# Engineering an antibody Fv against an HxlR-type helix-turn-helix protein

A surface crowded with opposite charges poses a difficult chemical problem. Each polar group that a binder buries must give up water, and a charge placed to attract one residue may repel its neighbor. The site considered here, on an HTH hxlR-type domain-containing protein from Streptomycetaceae, was of this kind: a loop of acidic and basic residues flanked by largely polar helical surfaces.

Target sequence: MTASDRSTPLSRAQNDLLQTLSARWTMHILLALHAFEDSRRFGEIQGDIPGISNRMLSSRLADLESSGLVSRHVAATRPVTITYRLTDLGQQVAVTPNRLRDVAASSAKSQ

Starting Fv, heavy and light variable domains: VH: QVQLVQSGAEVKKPGASVKVSCKASGYTFTKSFIHWVRQAPGQGLEWMGYIKPLTGYTKYNEKFKGKATMTSDTSASTAYMELSSLRSDDTAVYYCARLKDTKGGLAYWGQGTTVTVSS VL: DIVMTQSPSTLSASVGDRVTITCKASQSINDKLAWYQQKPGKAPKLLISDASTLQSGVPSRFSGSGSGTEFTLTISSLQPDDFATYFCQQYLGGVRTFGQGTKLEIK

Computed backbone of the complex, before any changes:
Amino acid sequence: MTASDRSTPLSRAQNDLLQTLSARWTMHILLALHAFEDSRRFGEIQGDIPGISNRMLSSRLADLESSGLVSRHVAATRPVTITYRLTDLGQQVAVTPNRLRDVAASSAKSQ
Amino acid sequence: QVQLVQSGAEVKKPGASVKVSCKASGYTFTKSFIHWVRQAPGQGLEWMGYIKPLTGYTKYNEKFKGKATMTSDTSASTAYMELSSLRSDDTAVYYCARLKDTKGGLAYWGQGTTVTVSS
Amino acid sequence: DIVMTQSPSTLSASVGDRVTITCKASQSINDKLAWYQQKPGKAPKLLISDASTLQSGVPSRFSGSGSGTEFTLTISSLQPDDFATYFCQQYLGGVRTFGQGTKLEIK
Repeated sequence: MTASDRSTPLSRAQNDLLQTLSARWTMHILLALHAFEDSRRFGEIQGDIPGISNRMLSSRLADLESSGLVSRHVAATRPVTITYRLTDLGQQVAVTPNRLRDVAASSAKSQ
Repeated sequence: QVQLVQSGAEVKKPGASVKVSCKASGYTFTKSFIHWVRQAPGQGLEWMGYIKPLTGYTKYNEKFKGKATMTSDTSASTAYMELSSLRSDDTAVYYCARLKDTKGGLAYWGQGTTVTVSS
Repeated sequence: DIVMTQSPSTLSASVGDRVTITCKASQSINDKLAWYQQKPGKAPKLLISDASTLQSGVPSRFSGSGSGTEFTLTISSLQPDDFATYFCQQYLGGVRTFGQGTKLEIK
């Protein structure tokens, strides 16, 4: 095993965030939550992301919660409602996928 | 006690610009979005968009893209909306507002700023 | 774009009357609807959020109902202070749209 190259070093926290963001569907979920001031139910998020399975969405929301980017809320309704929203940190992180969306839109216009 | 205090009335000529301010107090400014709503004389309410003071992110009603520019200054707890290339049909009362919490209707409103555009 | 249509545009009524104002959405907005009261020269006042949740300090004679595409605001016994213009607003999807308003006038 060769010694690692340190030309652009990342802290542990920076690397962990990039790894979280690199997981499939993660940025789509951030975009879906960023569009709303209100918290959203699982099915509402899923409806904005065609092709994501229940298992995948559940897994990604759990990862985002444990990373401190998403918070999960249980509402006392009938039936009980579970909703998700971006934390303050999640709001800051979600700026990145929004900028990527803008870049993609600009690139398409140039073609 | 949540309070939104807006800048005073403005009279402008066509082609000018105007910047309306909305000073917030009684809460942590970065914890809530600031919405902007306009009302032309004798007309209903139109939602213009919001700014997230925490990040500077803005969402505009498509009708107002290119006309309105929303900014904020966290150190002054103040949101701003600039209207450019003013026309007579930009004459209206402009309100800033916020939710009570993270959901629902707009619970707190500024007193409104009248912008009059006349030649 | 979700269009919000209020009816009636103008409503004349007397103190003590029960009045109902209707708001219709062009597509389902679940319960994401607010009601506002506005008097001349004043900012709107939030009455109801999430179709039926009464805001703190709003008199209990005001109530809201509905879900999906049709919503109502009801004033059970009209008071002199209630003569104003009423707006609904949808907020599904992070974009907000007001209805055109209903003016409630004294008869």

Residues were numbered sequentially along each chain, not by an antibody convention. Nothing was measured in the laboratory; all structures and outcomes were computed. Each mutant was compared with its parent, the best design up to that point.

## 1. Heavy Y57V

For heavy Y57V, the prediction was essentially unaltered binding. The mutation replaced an aromatic ring in CDR-H2 with a small, branched side chain. Neither the starting Fv nor the mutant could be placed reliably on the target, so no contacts could be compared, and the parent was retained.

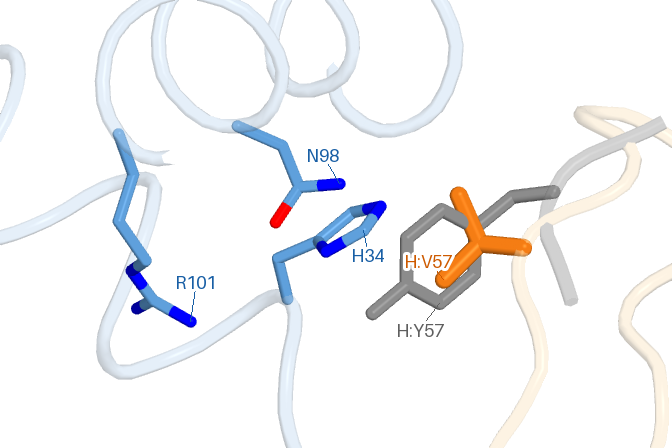
Heavy Y57V with target H34, N98 and R101, showing the old side chain in gray, the new one in orange and target residues in blue. These views use one predicted model apiece and draw its polar contacts as dashes; the text counts only contacts that most of the models share.

## 2. Heavy F33L + light K32N

Applied to the parent, heavy F33L + light K32N was predicted to disfavor binding. CDR-H1 lost an aromatic ring and CDR-L1 a positive charge. The binding geometry remained uncertain, and the decline could not be assigned to either mutation. Both were dropped.

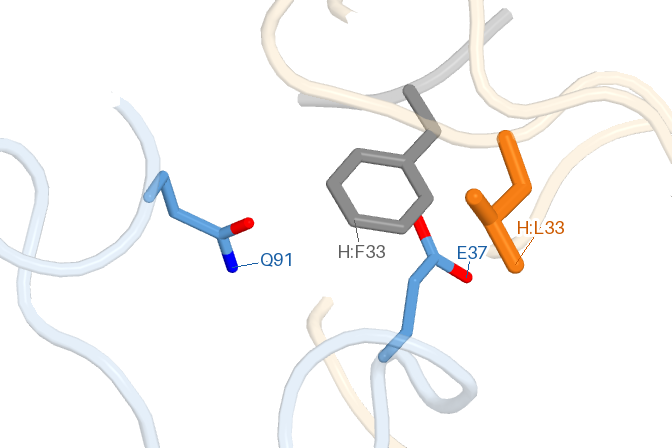
Heavy F33L with target E37 and Q91.

## 3. Heavy K103Y + light K32D

Following heavy K103Y + light K32D, the Fv was expected to bind worse than the parent. A CDR-H3 lysine became aromatic while the CDR-L1 lysine became acidic. Both mutants that removed light K32 had fared worse, hinting that it mattered, but each carried a second mutation and neither gave interpretable contacts. The parent stood.

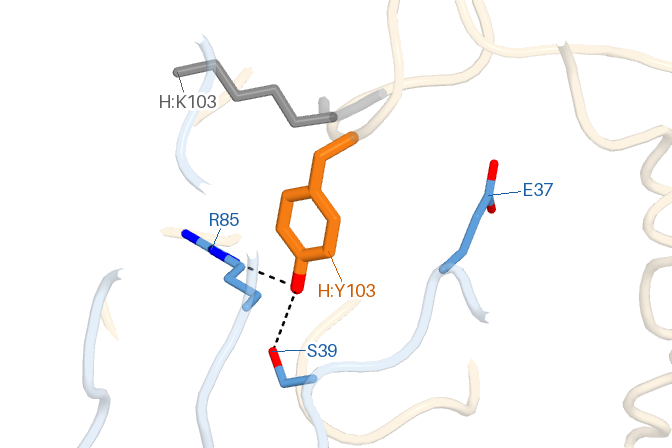
Heavy K103Y with target E37, S39 and R85, the parent superimposed on the mutant's pose.

## 4. Light N30P

The calculation for light N30P indicated about the same binding as before. Proline restricts the backbone and lacks the hydrogen-bonding amide of asparagine, but without a settled orientation, its local effect in CDR-L1 could not be read. It was not carried forward.

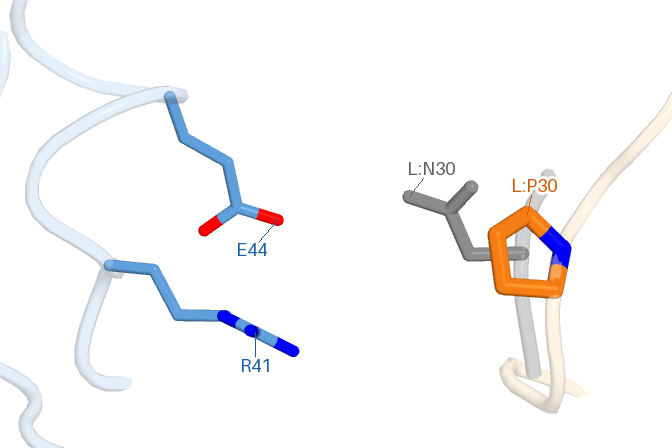
Light N30P with target R41 and E44.

## 5. Heavy T55M

Introduced into the parent, heavy T55M weakened predicted binding and was discarded. A short polar side chain in CDR-H2 became longer and hydrophobic. The modelled complexes were too uncertain to show why this hurt.

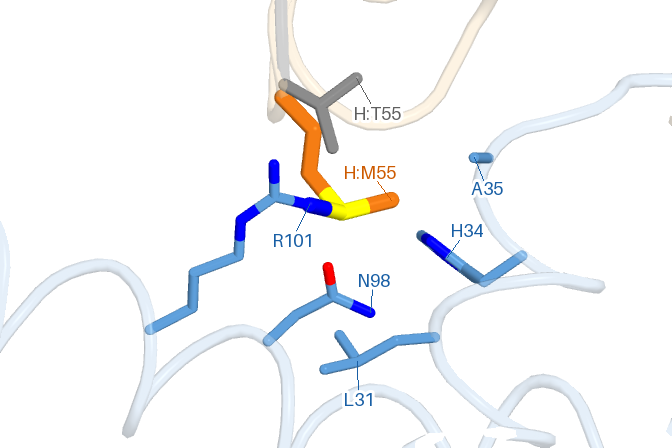
Heavy T55M with target L31, H34, A35, N98 and R101, the parent overlaid on the mutant's pose.

## 6. Heavy F33L + light G94D

With heavy F33L + light G94D, the target was expected to be bound less well than by the parent. Alongside the CDR-H1 mutation, a flexible CDR-L3 glycine became an acid. No dependable contacts emerged, and the pair was rejected. Heavy F33L had now appeared in two poorer mutants, though never alone.

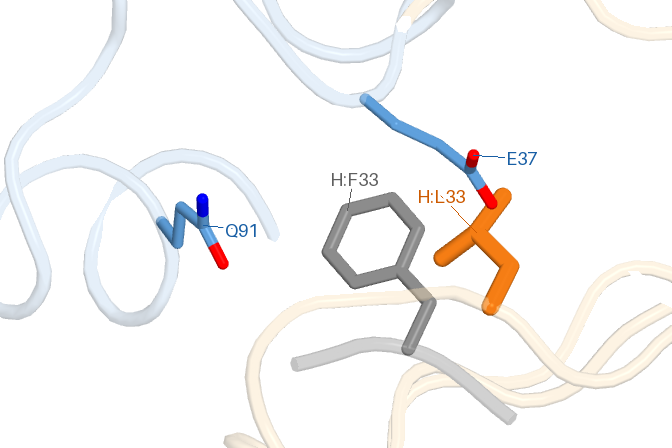
Heavy F33L in mutant 6, with target E37 and Q91.

## 7. Heavy L99H

For heavy L99H, the prediction was impaired binding. A polar imidazole replaced an aliphatic side chain at the base of CDR-H3. The Fv still lacked a well-defined placement, leaving the result structurally unexplained, and leucine was kept.

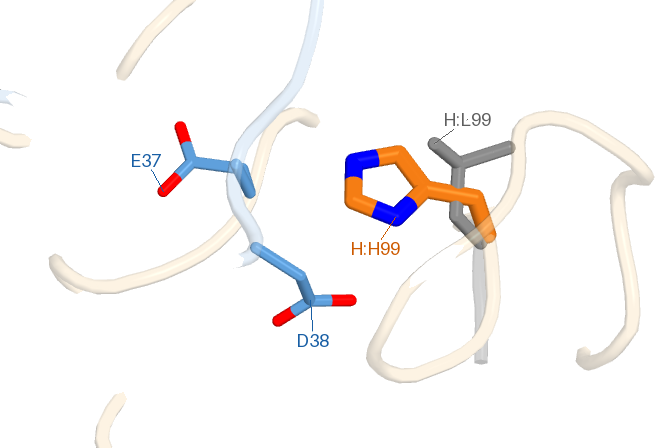
Heavy L99H with target E37 and D38, the parent superimposed on the mutant's pose.

## 8. Heavy T102D

Applied to the parent, heavy T102D was predicted to favor binding greatly, and this mutant became the new parent. For the first time, the complex had a well-defined geometry. Heavy D102, in CDR-H3, rested against target S39, and their backbones shared a hydrogen bond.

Because a main-chain bond does not require a carboxylate, these contacts did not fully explain the gain. One possibility was that the β-branched threonine had hindered a loop conformation suited to the target.

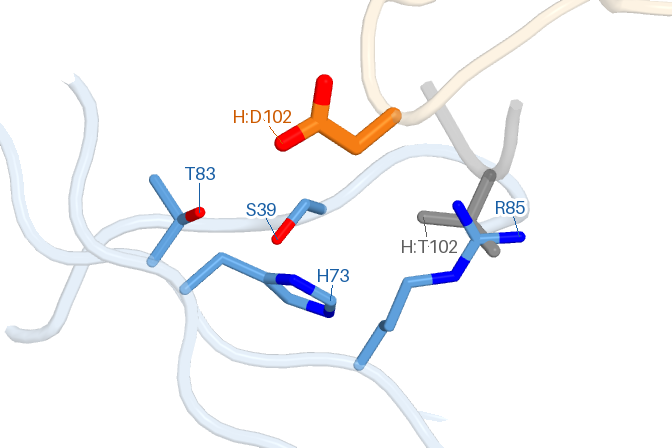
Heavy T102D with target S39, H73, T83 and R85, the previous parent overlaid on the mutant's pose.

## 9. Heavy L99P + heavy D101T

Following heavy L99P + heavy D101T, the Fv was expected to bind far worse than the parent. In the parent's CDR-H3, heavy L99 lay against target E37 and D38, whereas heavy D101 only grazed target R85. The mutant could no longer be positioned reliably and was dropped. Proline may have removed useful packing or distorted the loop, but its effect was not separated from the loss of the aspartate.

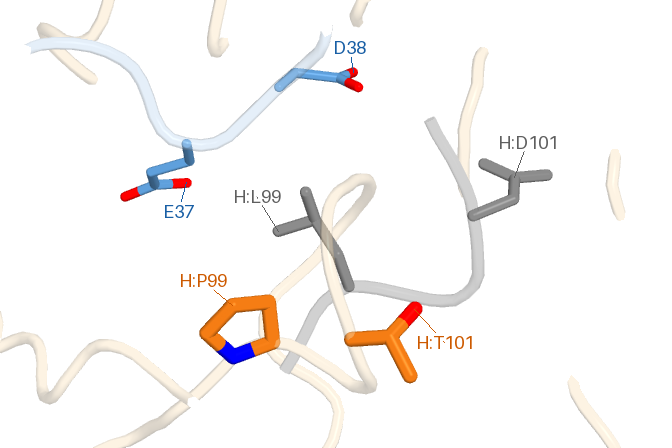
Heavy L99P + heavy D101T with target E37 and D38.

## 10. Heavy D102H

The computed result for heavy D102H was little change in binding, so aspartate stayed. Histidine preserved the main-chain hydrogen bond to target S39 while its packing moved to target R85. Elsewhere, light R96 replaced light K32 as the salt-bridge partner of target D38, light K32 left the like-charged target R40, and heavy Y50 gained a hydrogen bond to the backbone of target A35. Negative charge at heavy position 102 therefore appeared dispensable.

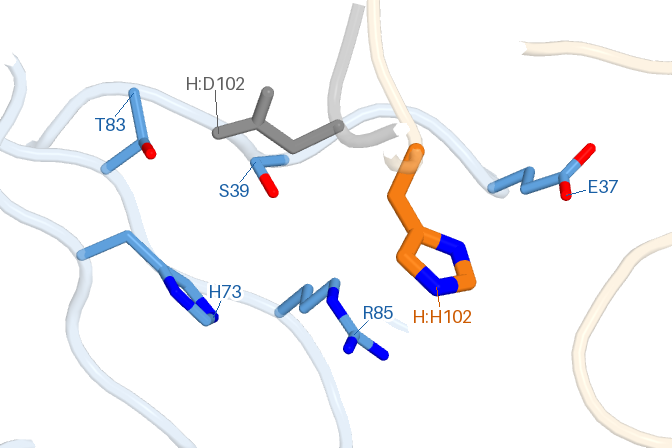
Heavy D102H with target E37, S39, H73, T83 and R85.

## 11. Heavy T55D

Introduced into the parent, heavy T55D improved predicted binding and was carried forward. Both threonine and aspartate contacted target V95, so the differences lay elsewhere. Heavy F33 gained packing with target A35, heavy Y50 formed a hydrogen bond to that residue's backbone, and heavy L54 moved from target D88 to Q91. Heavy K52 lost its packing with target H34, while an unfavorable approach between light D31 and target E44 disappeared.

Since methionine had fared worse here, albeit in an earlier parent, this CDR-H2 position seemed to suit a short polar side chain.

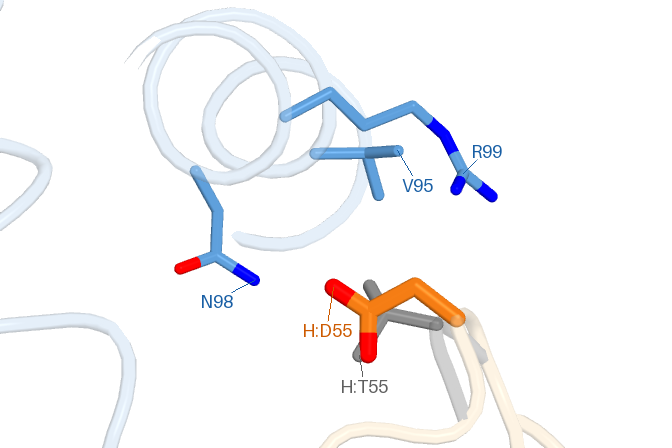
Heavy T55D with target V95, N98 and R99, the previous parent superimposed on the mutant's pose.

## 12. Heavy F33A + heavy Y50A

After heavy F33A + heavy Y50A, the target was expected to be bound better than by the parent, and both mutations were adopted. Heavy A33, in CDR-H1, kept the backbone hydrogen bond and packing with target E37 but no longer reached target A35. Heavy A50, in CDR-H2, made no persistent contact, and heavy K59 took over the tyrosine's hydrogen bond to the backbone of target A35.

Nearby, heavy D55 gained a hydrogen bond to target H34, while heavy K52 exchanged hydrogen bonds to the side chains of target H34 and Q91 for packing against that histidine. Removing two rings may have let the heavy chain settle more comfortably against the helix, although neither alanine could be credited individually.

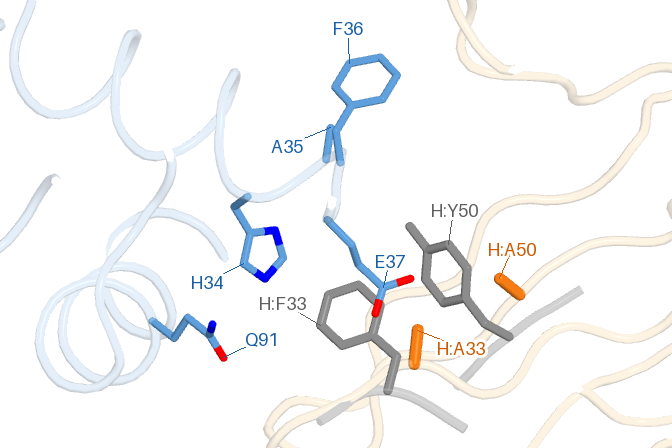
Heavy F33A + heavy Y50A with target H34, A35, F36, E37 and Q91.

## 13. Heavy D102Q + light D31E

For heavy D102Q + light D31E, the prediction was roughly unaltered binding, and the parent was retained. Heavy Q102 lost the aspartate's hydrogen bonds to target S39 but formed one to target R85, against which both residues packed. In CDR-L1, light E31 preserved the salt bridge to target R41, although the longer acid also approached target E44. Gains and losses may have cancelled. Like aspartate and histidine, glutamine is polar and lacks β-branching, which fitted the explanation proposed for mutant 8.

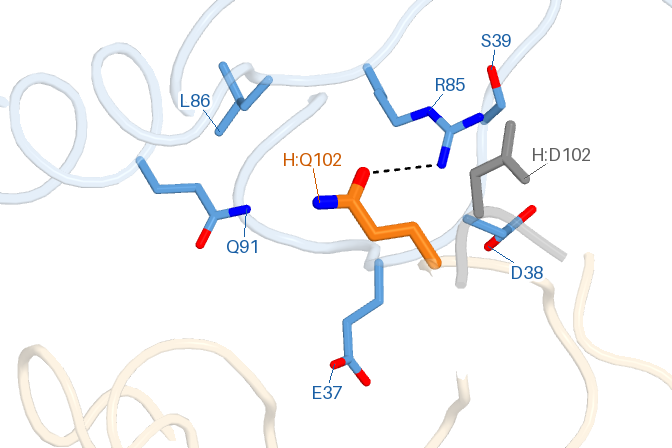
Heavy D102Q with target E37, D38, S39, R85, L86 and Q91.

## 14. Heavy D55W

Applied to the parent, heavy D55W was predicted to disfavor binding severely and was rejected. The aspartate had touched target V95 and hydrogen-bonded to target H34 and N98. Tryptophan lay against target V95 and R99 but made neither bond. The Fv shifted, breaking the hydrogen bond from heavy S32 to target E37 and separating heavy L54 from target V95 and heavy Y57 from target A35. As with methionine, a large hydrophobic side chain appeared to fit poorly here.

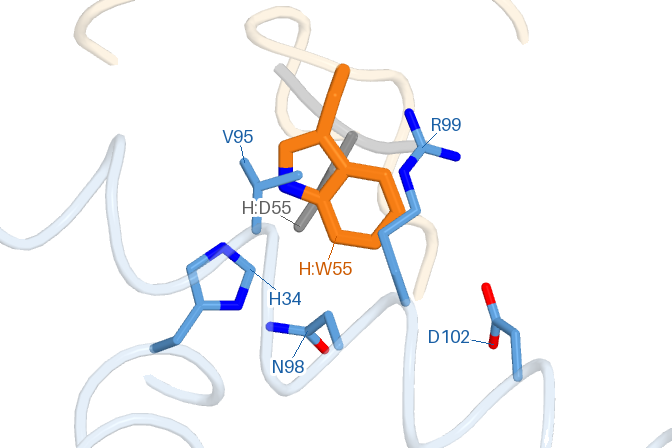
Heavy D55W with the target's H34, V95, N98, R99 and D102.

## 15. Heavy L99R

Following heavy L99R, the Fv was expected to bind far worse than the parent, so leucine remained. Arginine kept the packing with target E37 and added a salt bridge to it and a hydrogen bond to its backbone. Light R96 also gained a salt bridge to target D38. However, the Fv moved, and heavy A33 lost its packing with target E37, heavy K59 its bond to target A35, and heavy D102 its main-chain bond to target S39. The new ion pairs apparently could not repay the cost of accommodating a long, charged side chain at the base of CDR-H3.

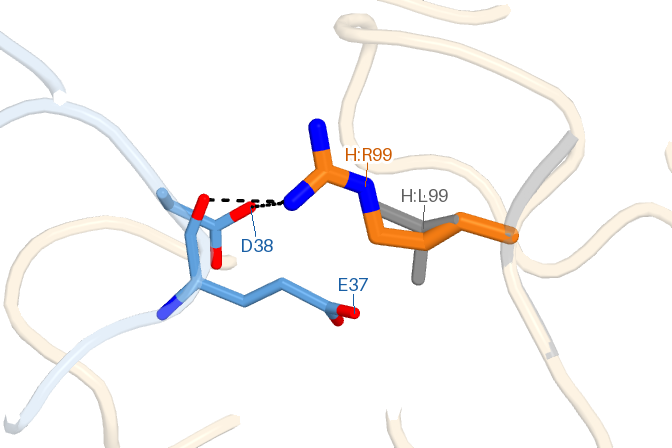
Heavy L99R with target E37 and D38, the parent overlaid on the mutant's pose.

## The best design

Mutant 12 was the best overall, with a confidently modelled interface and far better predicted binding than the starting Fv. It carried heavy F33A + Y50A + T55D + T102D and an unchanged light chain.

Final sequence: VH: QVQLVQSGAEVKKPGASVKVSCKASGYTFTKSAIHWVRQAPGQGLEWMGAIKPLDGYTKYNEKFKGKATMTSDTSASTAYMELSSLRSDDTAVYYCARLKDDKGGLAYWGQGTTVTVSS VL: DIVMTQSPSTLSASVGDRVTITCKASQSINDKLAWYQQKPGKAPKLLISDASTLQSGVPSRFSGSGSGTEFTLTISSLQPDDFATYFCQQYLGGVRTFGQGTKLEIK

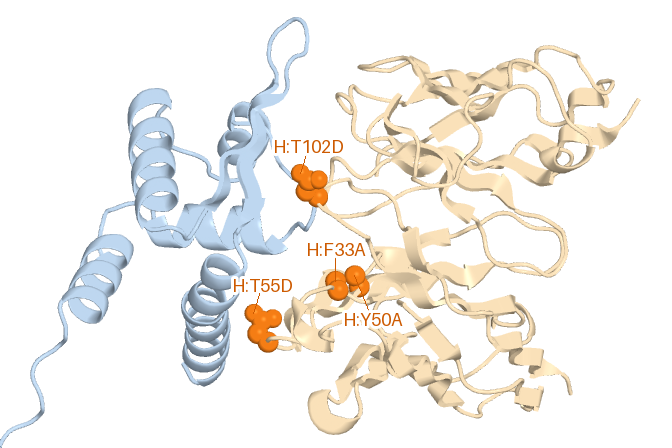
The final complex, with the target in pale blue, the Fv in pale orange and the side chains that differ from the start as orange spheres.

## What this target wanted from a binder

The predictions favored a design that met the charged loop with both chains. Target E37 received hydrogen bonds from heavy S32, heavy H35 and the backbone of heavy A33, with heavy L99 packed alongside. Light K32 formed salt bridges with target D38 and E44, light D31 paired with target R41, and the backbones of light Y91 and L92 bonded to target R40. On the helices, heavy L54 covered target Q91, Q92 and V95, heavy Y57 lay against target H34, A35 and R101, and heavy K31 paired with target D88. Many of these positions were never varied, so their importance was inferred from contacts alone.

The largest predicted gain came at heavy position 102, beside target S39 and R85, where a polar side chain without β-branching seemed to matter more than charge. The predictions also favored a short acid at heavy 55, leucine at heavy 99, and alanines together at heavy 33 and 50. They argued against threonine at heavy 102, bulky hydrophobic residues at heavy 55, and histidine or arginine at heavy 99, even when a salt bridge resulted. Proline at heavy 99 and replacement of light K32 also looked unfavorable, though only on the evidence of double mutants.